# Designing a nanobody against NusG

The target is NusG, a bacterial protein that helps regulate transcription elongation and termination. The site is a patch of strands and loops bordered by a helix. Every statement about binding here rests on computed structures, with nothing measured in the laboratory.

Target sequence: MAWYVAHTRSGCEQKVKSSIEQQAKVLGLRDKIFRVIVPQEEHREIVRGSRTTVKHKVYPGYVFIEMILTDDTWALVKNTENVTHFLGTAREPMPIKESEMQTILKRMGMQADGPIIDLAVGDRVVVLIGPFADFNGIIQEIDYDKQKSKVLLSVFGRETPVELSFNEIEKTSDA

Starting nanobody: DVQLQASGGGSVQAGGSLRLSCVASQNLIYGFPMGWYRQVPGSQRERVALILLTLTTYAGSVEGRFTISRDNAKNSIYLQMNNLKPEDSAVYYCRAEYNSLYWGQGTQVTVSS

Structure prediction before any mutation:
Amino acid sequence: MAWYVAHTRSGCEQKVKSSIEQQAKVLGLRDKIFRVIVPQEEHREIVRGSRTTVKHKVYPGYVFIEMILTDDTWALVKNTENVTHFLGTAREPMPIKESEMQTILKRMGMQADGPIIDLAVGDRVVVLIGPFADFNGIIQEIDYDKQKSKVLLSVFGRETPVELSFNEIEKTSDA
Amino acid sequence: DVQLQASGGGSVQAGGSLRLSCVASQNLIYGFPMGWYRQVPGSQRERVALILLTLTTYAGSVEGRFTISRDNAKNSIYLQMNNLKPEDSAVYYCRAEYNSLYWGQGTQVTVSS
Repeated sequence: MAWYVAHTRSGCEQKVKSSIEQQAKVLGLRDKIFRVIVPQEEHREIVRGSRTTVKHKVYPGYVFIEMILTDDTWALVKNTENVTHFLGTAREPMPIKESEMQTILKRMGMQADGPIIDLAVGDRVVVLIGPFADFNGIIQEIDYDKQKSKVLLSVFGRETPVELSFNEIEKTSDA
Repeated sequence: DVQLQASGGGSVQAGGSLRLSCVASQNLIYGFPMGWYRQVPGSQRERVALILLTLTTYAGSVEGRFTISRDNAKNSIYLQMNNLKPEDSAVYYCRAEYNSLYWGQGTQVTVSS
């Protein structure tokens, strides 16, 4: 798995992103194509007398794709309308250095493995996997260094403290 | 705005080498796409080489003979052109892709048989 860069026709970056995402779903390749981004940065501007947040593309004409390079994923991206070519050699796409991609993601407010961790003591969560899957709980303690939390789960009417890793829980918006 | 100044063109015999330089303004963002294009009178500009971060891409006609490089400390890119051929004769332009497209002034490369 690595990050690759596809050149697109100018102004078509979002359309290309949407098309790749849609085709990855339709063709069952979402286990190999993970993220498609059009790098942007936010600016605050005065528009018609009101302060608004406006996004500007950092790399116009380029789409960044986190994927496993296989014949199927390469063909999907290469054959997407408005994609002109991959960056790399004449025979294959070449990946971006991981350290360079991390710098880009950090500038965009994004992390290599997704959004910044947004878990805190007192947050309501649902367990995603394991023997406590689908149970709800409240975070009592967090160890960001070990990426583990102590979650107080409601199991058969009793509160039970359980240690869960960050990837085993998900923050709920309404609970 | 980005300002680009290209230099290093000249006349050389076939088989020779030249190195083009392009200095960008001090406000360039590390890693944004820069490249070299060339134009023969009466034709469209064609891409010769592109560098995005450390990724490079070349036109097929120059792959293996030309090398694009970047020196962040000098805010510059270079094009090392080896084994030059008469068909490489053109005006070479440096280009930066930032929030817009910025072009340097051209530098003439002439390769005699």

Numbering runs sequentially along each chain, without an antibody numbering scheme. Every swap is in the binder, and each mutant is built from and compared with the running best, initially the starting nanobody.

## CDR1 and CDR2 at the tyrosines and helix

Binder P33, in CDR1, rests against target Y59 and Y62. What does P33L do?

Result: Predicted affinity falls, and the swap is dropped. Leucine touches both tyrosines, but the pose shifts. Binder G31 gains a backbone hydrogen bond to target Y59, while binder L52 loses target Y62 and L87. That rearrangement may cost more than it returns.

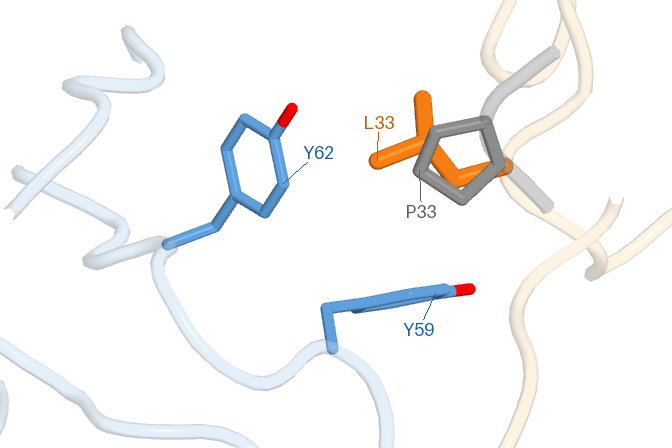
P33L beside target Y59 and Y62, with the old side chain gray, the new one orange and target residues blue. Here and below, any dashes link polar atoms that lie close in one sampled model; the discussion ignores those that don't recur across predictions.

Binder F32 only grazes target Y59, while T54, in CDR2, touches and hydrogen-bonds to target E100. How does F32Y/T54F fare?

Result: It ranks far worse, with no reliable placement on the target. Phenylalanine cannot replace threonine's side-chain hydrogen bond and may crowd the helix, though either swap could be responsible.

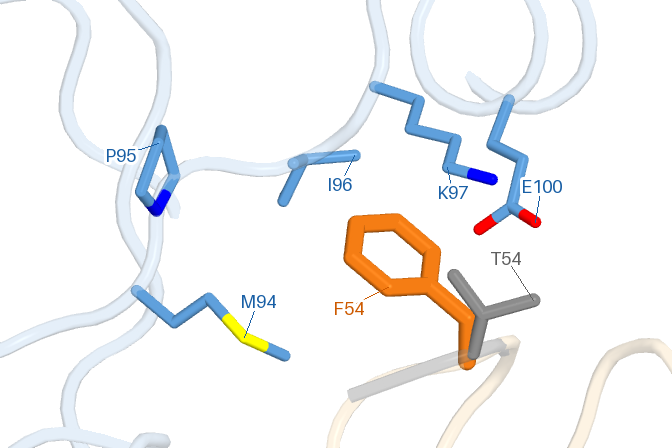
T54F near target M94, P95, I96, K97 and E100.

Binder I29 brushes target R107, and T54 bonds to target E100. What follows from I29V/T54S?

Result: The ranking is about level, so the starting design stays. In a shifted pose, V29 has no steady contact, while S54 bonds to target E100 through both side chain and backbone and touches target K97. Keeping the hydroxyl probably preserves what threonine supplied.

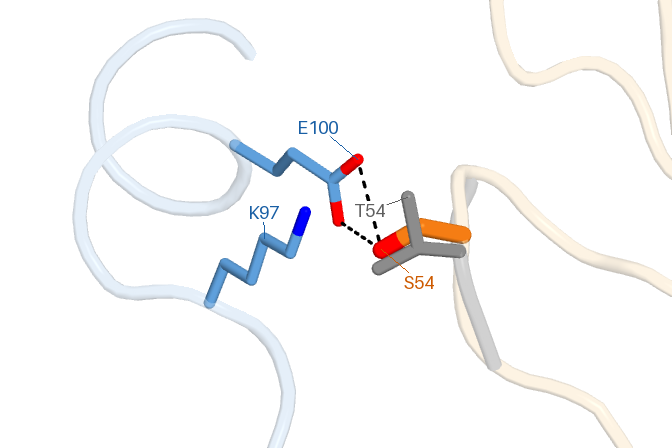
T54S with target K97 and E100.

What if P33Y puts an aromatic ring where proline meets target Y59 and Y62?

Result: The mutant underperforms badly in silico and finds no dependable pose. Tyrosine is probably too bulky for this space.

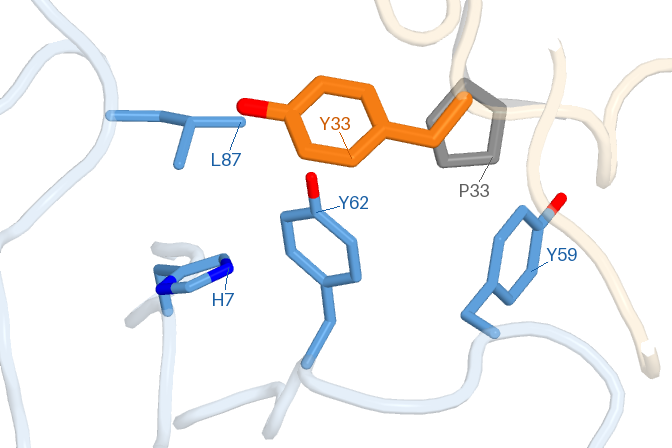
P33Y laid onto the earlier pose, near target H7, Y59, Y62 and L87.

Binder P33 meets the target tyrosines, L53 touches target E100 and I104, and N99, in CDR3, has no steady partner. What does P33L/L53F/N99L do?

Result: It is predicted to bind far better and becomes the running best. The pose shifts, with L33 still against both tyrosines. F53 extends its reach to target I96 and T103. L99 touches target E41, H56 and V58, forming a backbone-to-backbone hydrogen bond with V58. Since P33L alone ranked worse, broader hydrophobic contact from the other swaps is a plausible explanation, but neither is isolated.

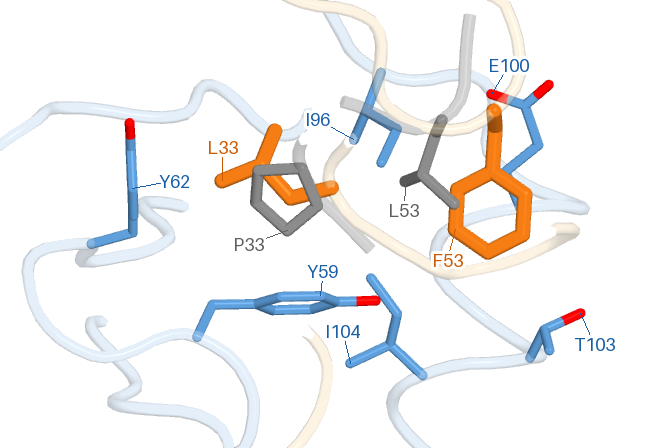
L53F and P33L with target Y59, Y62, I96, E100, T103 and I104.

Binder L33 now meets the tyrosines, L52 touches target Y59, F64 and I96, and F53 lies against the helix. How does L33T/L52M/F53Y compare?

Result: Predicted affinity falls sharply, and the pose becomes uncertain. Two swaps bring hydroxyls to largely hydrophobic contacts, and methionine adds flexibility. Any of these might disturb the fit.

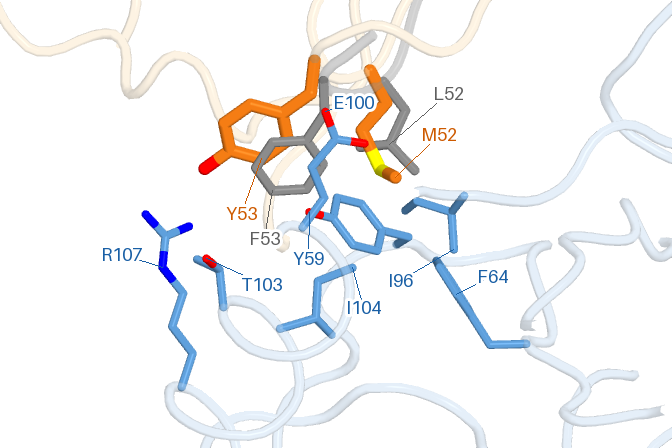
F53Y and L52M laid onto the earlier pose, near target Y59, F64, I96, E100, T103, I104 and R107.

## The G88 loop and the CDR3 contacts

Binder T57 touches target L87 and G88 and hydrogen-bonds to the G88 backbone. What is the effect of T57D?

Result: The swap is predicted to boost binding and joins the running best. Aspartate keeps the L87 contact and the G88 bond. Binder Y58 gains a backbone-to-backbone bond with target G88, and framework residue R47 bonds to target H85. A short hydrogen-bond acceptor may help the chains align, outweighing lost contacts with target I96 and R107.

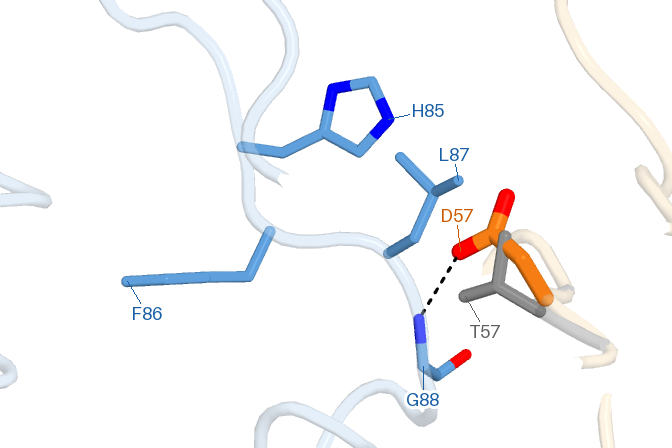
T57D near target H85, F86, L87 and G88, with the old binder laid onto the new pose.

Binder T54 bonds to target E100. Y98 bonds to target E41 and touches V58 and Y59, while L99 lies against target H43, H56 and V58. What happens with T54S/Y98R/L99G?

Result: Predicted affinity holds roughly steady, and the mutant is set aside. The pose shifts, and S54 keeps the E100 bonds. R98 forms a salt bridge with target E41 but sits near the like-charged target R107. G99 retains only the backbone bond to target V58. Gains and losses may cancel.

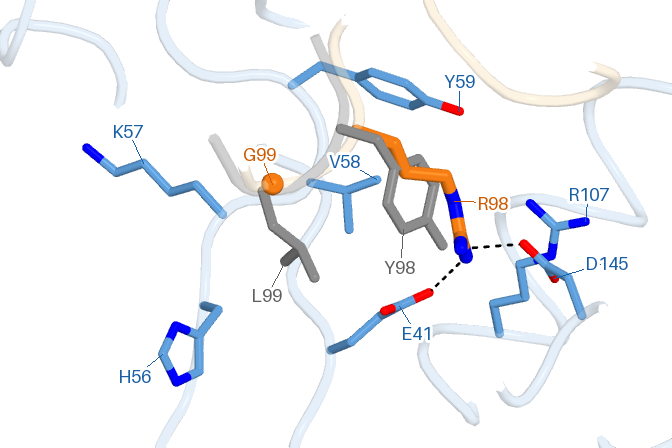
Y98R and L99G near target E41, H56, K57, V58, Y59 and R107.

Binder T54 still bonds to target E100, and E97, in CDR3, touches target P60. How does T54S/E97L perform?

Result: It outperforms the running best in silico, and both swaps are carried forward. S54 keeps the E100 bonds and touches target K97, while L97 contacts target Y59, P60 and Y62. These rings probably suit leucine better than a charged glutamate. T54S appeared in two level mutants, which points toward E97L without isolating it.

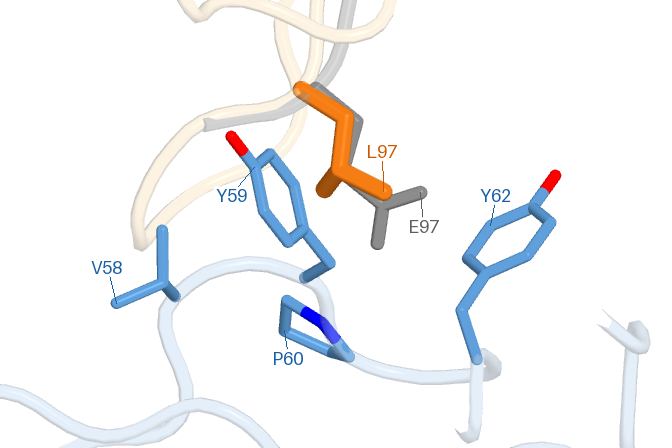
E97L with target V58, Y59, P60 and Y62.

Binder D57 touches target L87 and bonds to the G88 backbone. What does the extra methylene of D57E do?

Result: The mutant is predicted to bind worse, so aspartate stays. Glutamate touches target L87 and G88 but bonds to target H85 instead, and binder Y58 loses its backbone bond to G88. With charge unchanged, length is the likely problem.

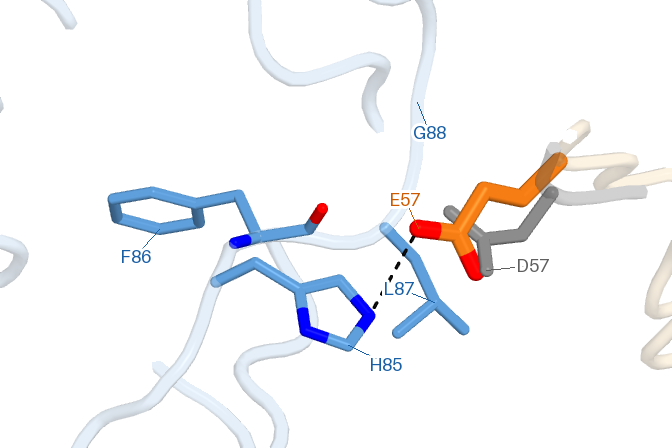
D57E beside target H85, F86, L87 and G88.

## The hydrophobic face and its rim

Binder L33 meets target Y59 and Y62, L52 touches target Y59 and F64, and Y98 bonds to target E41. What comes of L33V/L52K/Y98D?

Result: It ranks far worse, and the complex cannot be modelled with confidence. Lysine would put a charge among aromatic rings, aspartate could repel target E41, and valine has less reach. Their separate effects are unknown.

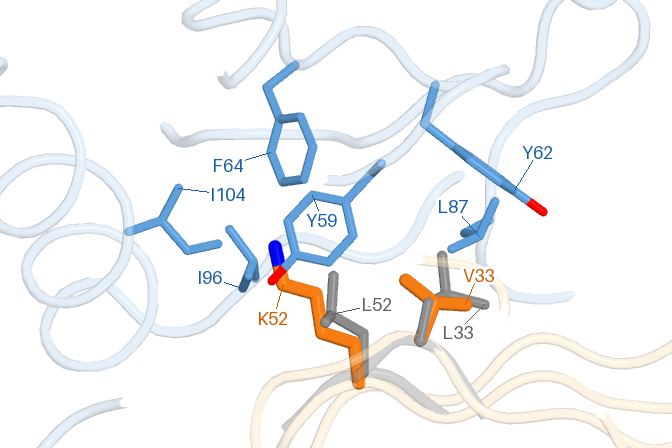
L52K and L33V laid onto the earlier pose, near target Y59, Y62, F64, L87, I96 and I104.

Binder Y30 touches target A133 and D134, L55 nestles against target V5, L87 and M94, and Y58 bonds through its backbone to target G88. How does Y30S/L55Y/Y58R fare?

Result: The swaps are predicted to diminish binding greatly, and no trustworthy pose emerges. Tyrosine may overfill the hydrophobic space around binder position 55, but this mutant cannot single it out.

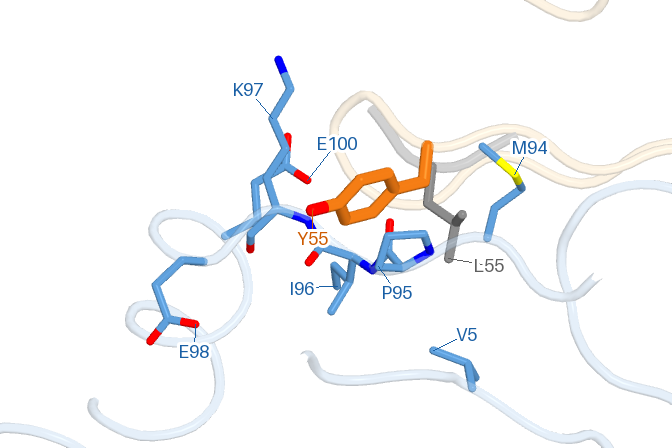
L55Y laid onto the earlier pose, near target V5, M94, P95, I96, K97, E98 and E100.

Binder S54 bonds to target E100, and D57 to the target G88 backbone. What do two glutamines, S54Q/D57Q, do?

Result: Predicted affinity drops steeply. Q54 only skims target M94 and E100, while Q57 touches target H85 and L87. Both lose their hydrogen bonds, and the backbone bond to target G88 passes from binder Y58 to T56. Glutamine seems too long at one or both positions.

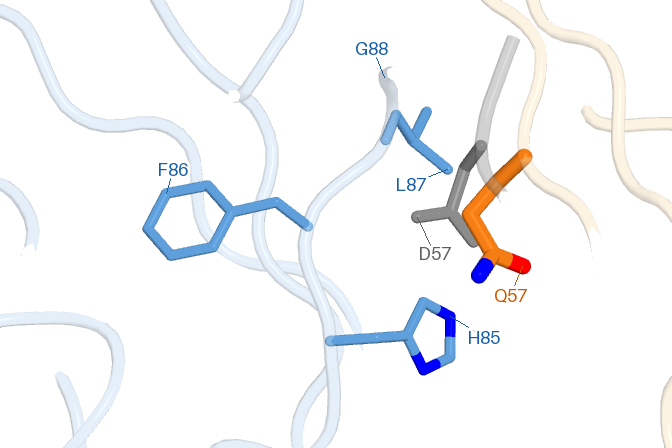
D57Q beside target H85, F86, L87 and G88.

Binder Y30 rests on target A133 and D134. What does Y30S do alone?

Result: The ranking hardly moves, and the running best is unchanged. Serine makes no steady contact, while binder Y98 gains a hydrogen bond to target R107. The Y30 contact appears dispensable, suggesting that L55Y, Y58R or both drove the earlier triple mutant's fall.

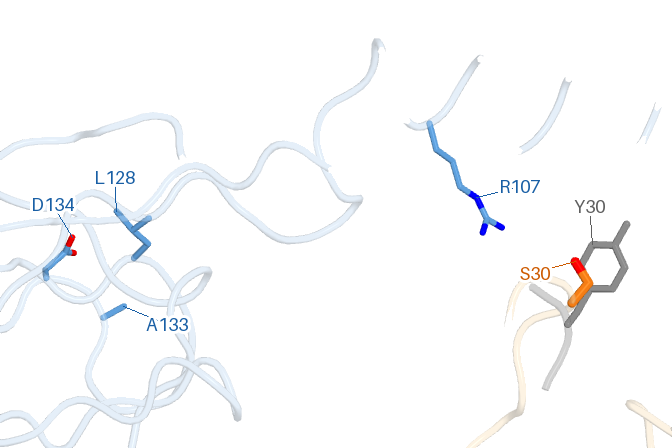
Y30S near target R107, L128, A133 and D134.

Binder Y30 touches target A133 and D134, while Y98 bonds to target E41 and touches V58. What about Y30L/Y98F?

Result: The mutant is predicted to bind about as well and is not adopted. L30 has no steady partner. F98 loses the E41 bond but touches target V58 and R107, suggesting that the hydroxyl is not essential.

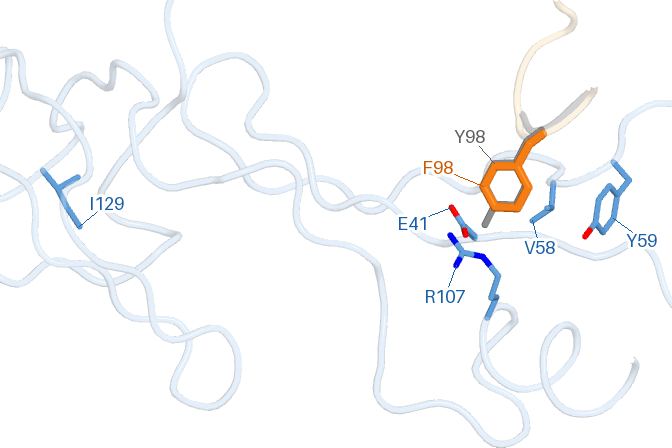
Y98F near target E41, V58, Y59, R107 and I129.

## What this target wants

The overall best carries P33L/L53F/T54S/T57D/E97L/N99L. It ranks far better than the starting nanobody, with a confidently predicted interface.

Final nanobody: DVQLQASGGGSVQAGGSLRLSCVASQNLIYGFLMGWYRQVPGSQRERVALILFSLTDYAGSVEGRFTISRDNAKNSIYLQMNNLKPEDSAVYYCRALYLSLYWGQGTQVTVSS

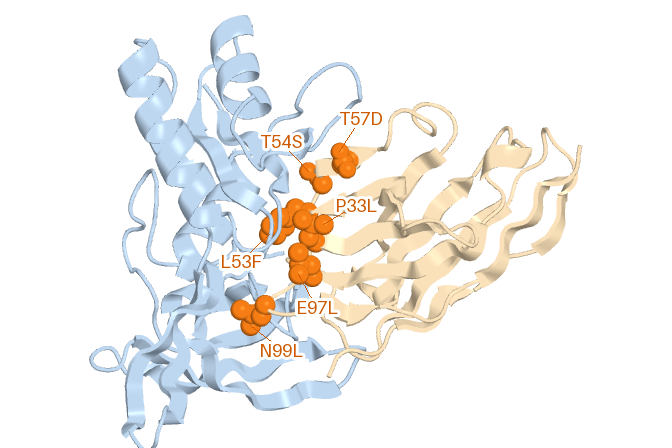
The whole final complex, with the target pale blue, the binder pale orange and side chains that differ from the start as orange spheres.

The predictions favor hydrophobic coverage of the central face. Binder L33, L52 and L97 share the target surface formed by Y59, P60, Y62 and F64, though L33 appears in an improvement only alongside other swaps. Binder F53 lies along the target helix at T103 and I104, and L55 meets target V5, L87 and M94. Binder L99 covers target H56 and V58, although glycine there is tolerated in one combination.

At the polar contacts, the predictions favor short side chains: serine or threonine at binder position 54 for target E100, and aspartate at 57 for the target G88 backbone. The best design also makes backbone bonds from binder Y58 to target G88 and from binder L99 to target V58. Binder positions 30 and 98 look more permissive.

The clearest swaps to avoid are tyrosine at binder position 33 and glutamate at 57. Long or bulky residues at 54, lysine at 52, tyrosine at 53 or 55, arginine at 58 and aspartate at 98 are also suspect, but the evidence against them comes only from combined swaps.